# Design review of a minibinder against an ArsR family regulator

The target was an ArsR family transcriptional regulator from Halobacteria, or possibly one domain of it.

Target sequence: MSSDQNTGNEDPIQAAEAEWKASTTALERVKQVSEQTTTTEPVSEIATEALVSEPTARKHLNALVEIGTVTKTTESGTTKYSRDDDQLLYQRIRTLASEHSRETLIDEIQDLKQRLDELKTEYDAVSPETVVTDLSTDAVESDWEAVAEWQTVERDLHIAQAAINYERAREIGRATE

Starting binder sequence: GREEIEELEEAFEEFADEQAEKVIAVAEKLIAEGSEEGSEQASELFILFLRAVRKLRRRFPEFVERLQ

All structures and effects on binding described here were predicted by computation, and none was measured.

1. The first mutant, K22L, was compared with the starting design, which served as the initial reference. Binder Lys22, in helix 1, lay against target Ala139, Val140 and Glu141 and hydrogen-bonded to the Ala139 backbone. The change was predicted to stabilize the complex, and this mutant became the reference. Leu22 gave up Ala139, kept Val140 and Glu141, and reached target Trp144, while a salt bridge appeared elsewhere between binder Glu40 and target Arg92. Nonpolar contact with the tryptophan was probably worth more than the lost hydrogen bond.

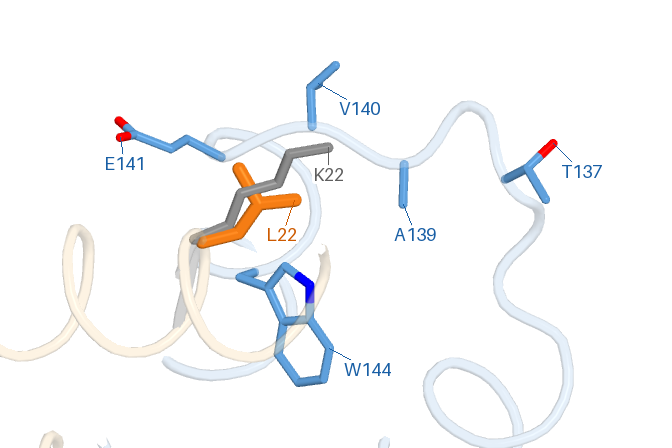
K22L is shown with the old side chain in gray, the new one in orange, and target residues including Ala139, Val140, Glu141 and Trp144 in blue. Throughout, dashed lines are the polar contacts of just the one model drawn; a bond that most other predictions lack is treated as absent in the text.

2. L48Y replaced binder Leu48, in helix 2, which rested on target Pro128, Glu129 and Val132. Predicted stability was essentially unchanged, so the reference stayed. Tyr48 hydrogen-bonded to the backbone of Pro128 and Glu129 and extended to target Trp144 and Val147. Binder Gln19 and Arg54 also gained hydrogen bonds to the target backbone, while binder Leu45 lost target Ala148. The cost of taking a hydroxyl out of water may have offset the gains.

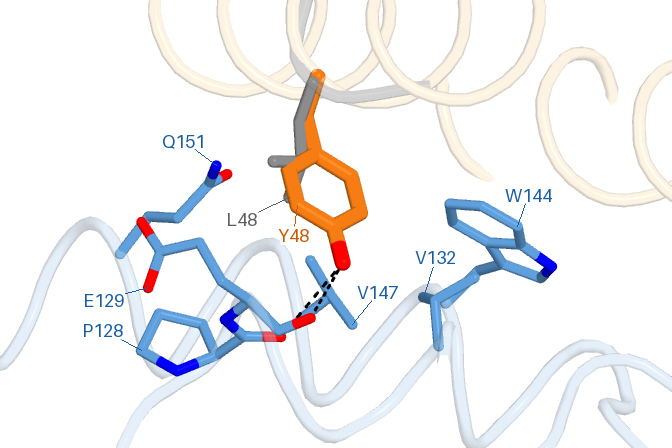
L48Y is shown among target Pro128, Glu129, Val132, Trp144, Val147 and Gln151.

3. K29R exchanged one positive side chain for another in helix 1, where binder Lys29 formed salt bridges with target Glu141 and Glu145. It was predicted to destabilize the complex and was set aside. Arg29 made the same salt bridges, so the contacts did not explain the result. Its bulkier end group may have fitted less comfortably between the glutamates.

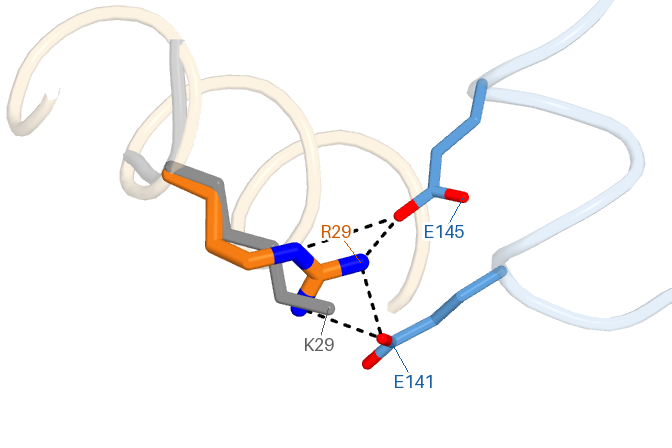
K29R is shown beside target Glu141 and Glu145.

4. L48I moved the branch point of binder Leu48, the side chain lying on target Pro128, Glu129 and Val132. The modelled complex was about as stable as the reference, and leucine was retained. Ile48 held those partners and also touched target Val147 and Gln151. The site seemed to accept either shape of nonpolar side chain.

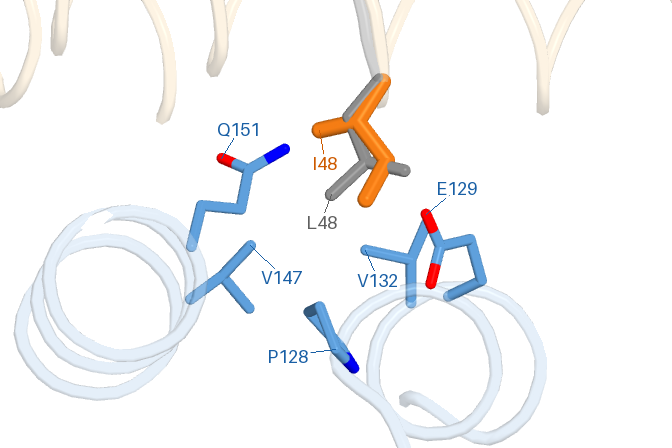
L48I is shown with target Pro128, Glu129, Val132, Val147 and Gln151.

5. R54A shortened binder Arg54, a helix 2 residue that formed a salt bridge with target Glu17 and leaned on target Thr48. The prediction was a destabilized complex, and the change was dropped. Ala54 had no lasting contact with the target, which suggested that the arginine's charge, its reach or both had been useful.

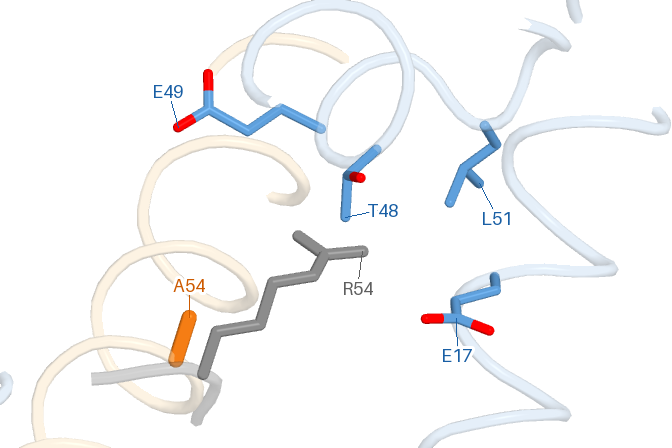
R54A is shown near target Glu17, Thr48, Glu49 and Leu51.

6. A16L enlarged binder Ala16, in helix 1, which only grazed target Ile13. This mutant was predicted to stabilize the complex and became the reference, now carrying A16L/K22L. Leu16 settled against Ile13, although binder Arg54 lost its salt bridge to target Glu17. Better coverage of the nonpolar isoleucine was the likely benefit, and that particular salt bridge was apparently dispensable.

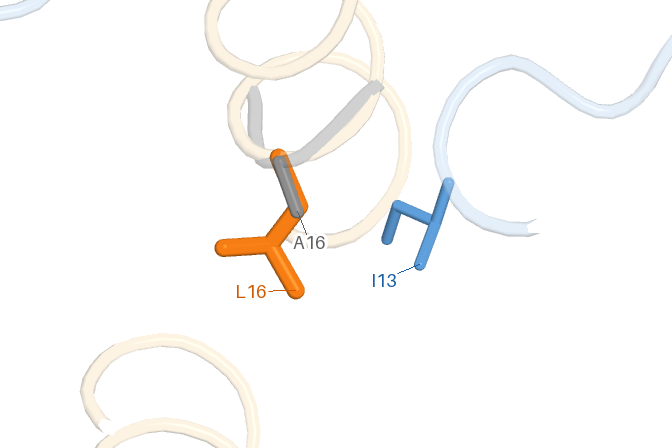
A16L is shown next to target Ile13.

7. F46V removed the ring of binder Phe46, which projected from helix 2 onto target Ala16, Glu19 and Trp20. Valine was predicted to destabilize the complex, so phenylalanine stayed. Val46 made no persistent target contact. In addition, binder Phe15 lost target Ser136 and binder Leu16 lost target Ile13. Valine was probably too short to span the gap, and its weaker helix preference may have added to the cost.

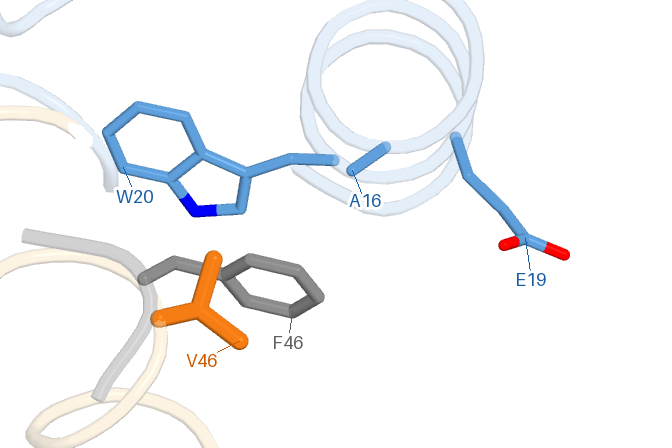
F46V is shown against target Ala16, Glu19 and Trp20.

8. E28R reversed the charge of binder Glu28, a helix 1 residue lying against the similarly negative target Glu19. The reversal made no appreciable difference to predicted stability and was not carried forward. Arg28 formed a salt bridge with Glu19, and binder Ile24 also came into contact with that residue. Water may have screened these charges enough that neither repulsion nor attraction mattered much.

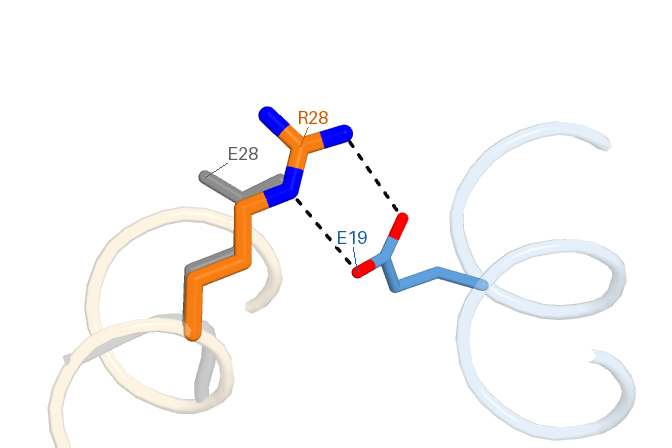
E28R is shown beside target Glu19.

9. L48F put an aromatic ring in place of binder Leu48, which in this reference touched target Pro128, Glu129, Val132 and Gln151. The computed effect on the complex was neutral, and the reference stood. Phe48 added target Trp144 and Val147. Elsewhere, binder Glu40 lost its salt bridge to target Arg92, binder Glu44 its backbone hydrogen bond to target Gln151, and binder Ala52 its contact with target Val132. Local gains may have been balanced by these losses, though the similar results with tyrosine and isoleucine also fitted a simply tolerant site.

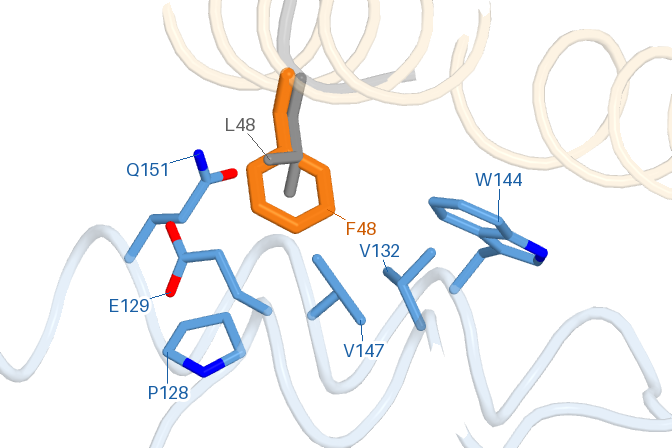
L48F is shown among target Pro128, Glu129, Val132, Trp144, Val147 and Gln151.

10. I31P altered binder Ile31, a helix 1 residue in only faint contact with target Glu19 and Ser23. It was predicted to destabilize the complex and was not kept. Pro31 held no consistent contact with the target. With so little contact to lose, the likelier cause was disturbance of the helix, since proline lacks the amide hydrogen needed for helical hydrogen bonding.

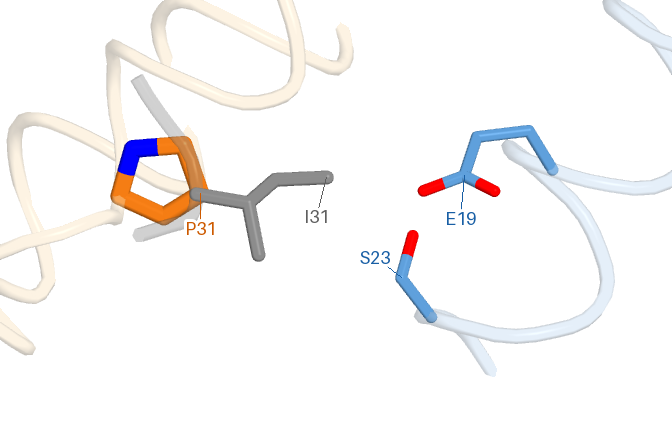
I31P is shown near target Glu19 and Ser23.

11. F46Y added a hydroxyl to binder Phe46, whose ring met target Ala16, Glu19 and Trp20. The complex was predicted to be about equally stable, leaving the reference as it was. Tyr46 kept Ala16 and Trp20 but not Glu19, which also parted from binder Glu28 and met binder Ile24 instead. Binder Phe15 lost target Ser136. Set beside the valine result, this suggested that a ring reaching Ala16 and Trp20 was the useful feature.

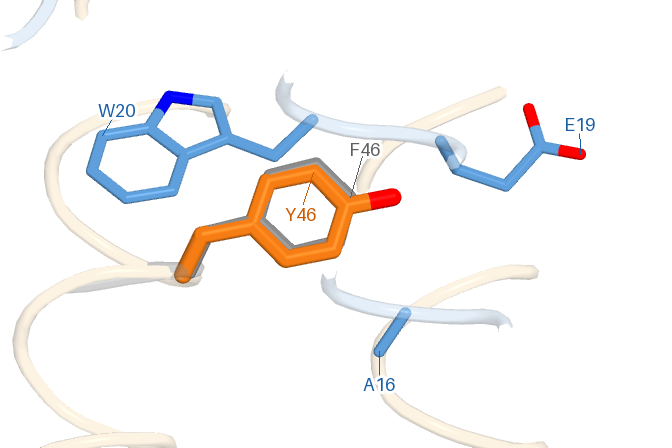
F46Y is shown with target Ala16, Glu19 and Trp20.

12. L50F introduced a ring at binder Leu50, in helix 2, which sat against target Glu17 and Trp20. Phenylalanine was predicted to stabilize the complex, making A16L/K22L/L50F the reference. Phe50 retained both partners and added target Ala16, while binder Ala25 lost target Glu141 and binder Ser43 lost a hydrogen bond to target Gln32. The larger side chain probably filled the space beside Trp20 more completely.

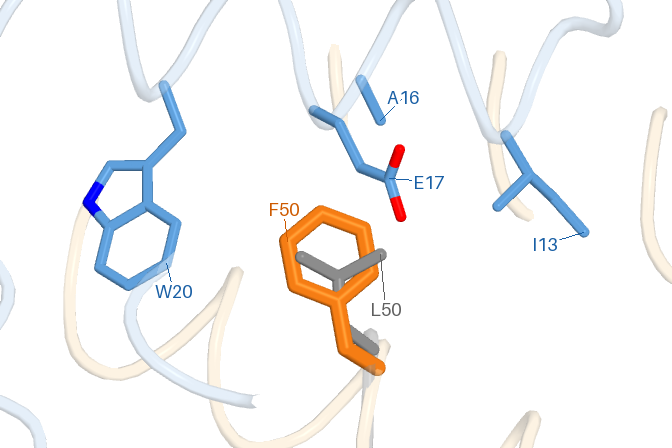
L50F is shown among target Ile13, Ala16, Glu17 and Trp20.

13. L45A trimmed binder Leu45, a helix 2 residue in contact with target Trp144 and Ala148. Computation indicated a destabilized complex, and leucine remained. Ala45 only brushed those residues. Binder Glu44 lost its backbone hydrogen bond to target Gln151, while binder Ala25 regained target Glu141. The smaller side chain likely left a gap beside the tryptophan.

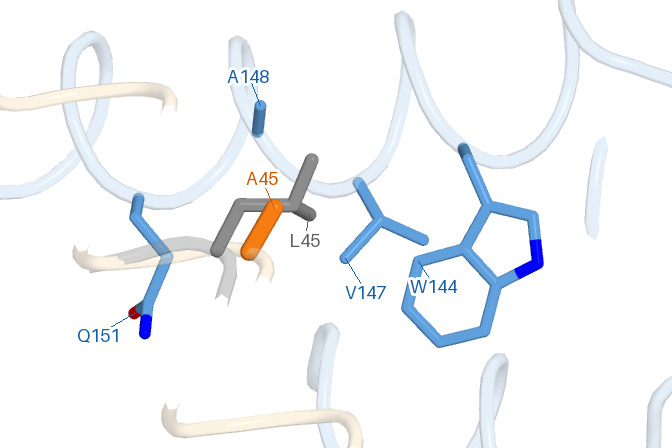
L45A is shown with target Trp144, Val147, Ala148 and Gln151.

14. L22D placed an acidic side chain at binder Leu22, which touched target Val140, Glu141 and Trp144. The change was predicted to destabilize the complex severely and was discarded. The binder could not be placed reliably on the target, so no new contacts could be assigned. Aspartate would plausibly repel Glu141, and it lacked the nonpolar length that both leucine and lysine offered.

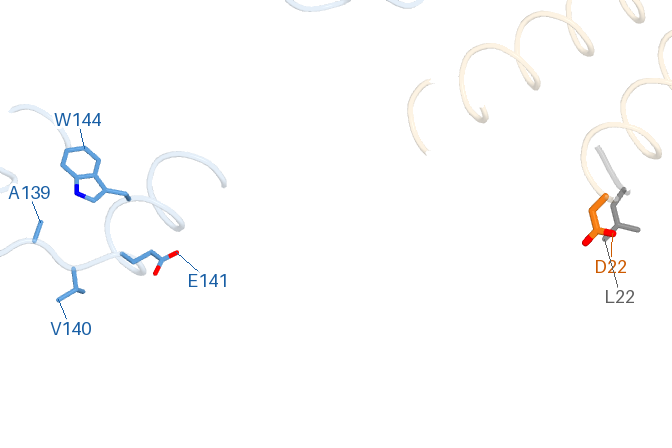
L22D is shown near target Ala139, Val140, Glu141 and Trp144.

15. E28A removed the charge of binder Glu28, still adjacent to target Glu19. Predicted stability hardly moved, and the reference was retained. Ala28 had no sustained contact with the target. As with arginine, relieving the like-charge pairing brought no evident benefit, which implied that this position contributed little.

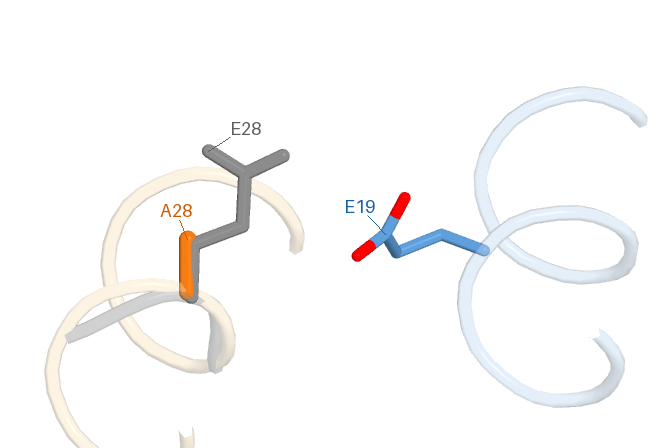
E28A is shown next to target Glu19.

The best design overall was A16L/K22L/L50F. It was predicted to form a far more stable complex than the starting design, and its interface was modelled with confidence.

Final binder sequence: GREEIEELEEAFEEFLDEQAELVIAVAEKLIAEGSEEGSEQASELFILFFRAVRKLRRRFPEFVERLQ

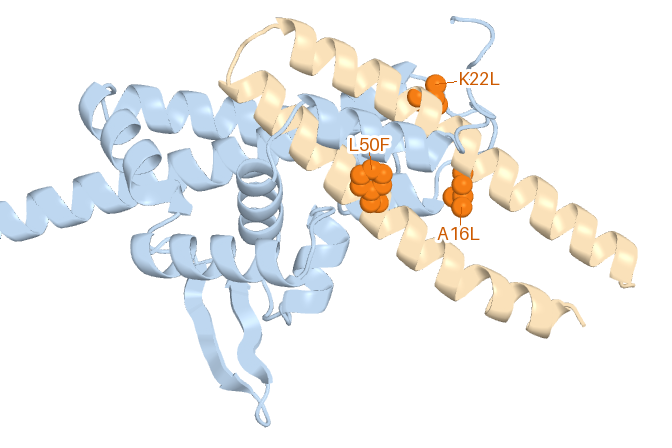
The whole final complex is shown with the target in pale blue, the binder in pale orange and the side chains of A16L/K22L/L50F as orange spheres.

The predictions favored substantial nonpolar side chains around target Trp20 and Trp144. Near Trp20, that meant phenylalanine at binder position 50 and phenylalanine or tyrosine at 46. Near Trp144, it meant leucine at binder positions 22 and 45. Leucine was also preferred at binder position 16, although its contact with target Ile13 was not evident in the final model. Among charged binder residues, lysine was favored over arginine at 29, facing target Glu141 and Glu145, and arginine over alanine at 54, which finally paired with target Glu49.

Binder position 48 accepted leucine, isoleucine, phenylalanine or tyrosine, and position 28 was indifferent to charge, so extra contacts alone did not ensure greater predicted stability. The predictions argued against shortening binder residues 45, 46 or 54, against proline within helix 1 at 31, and most strongly against aspartate at 22.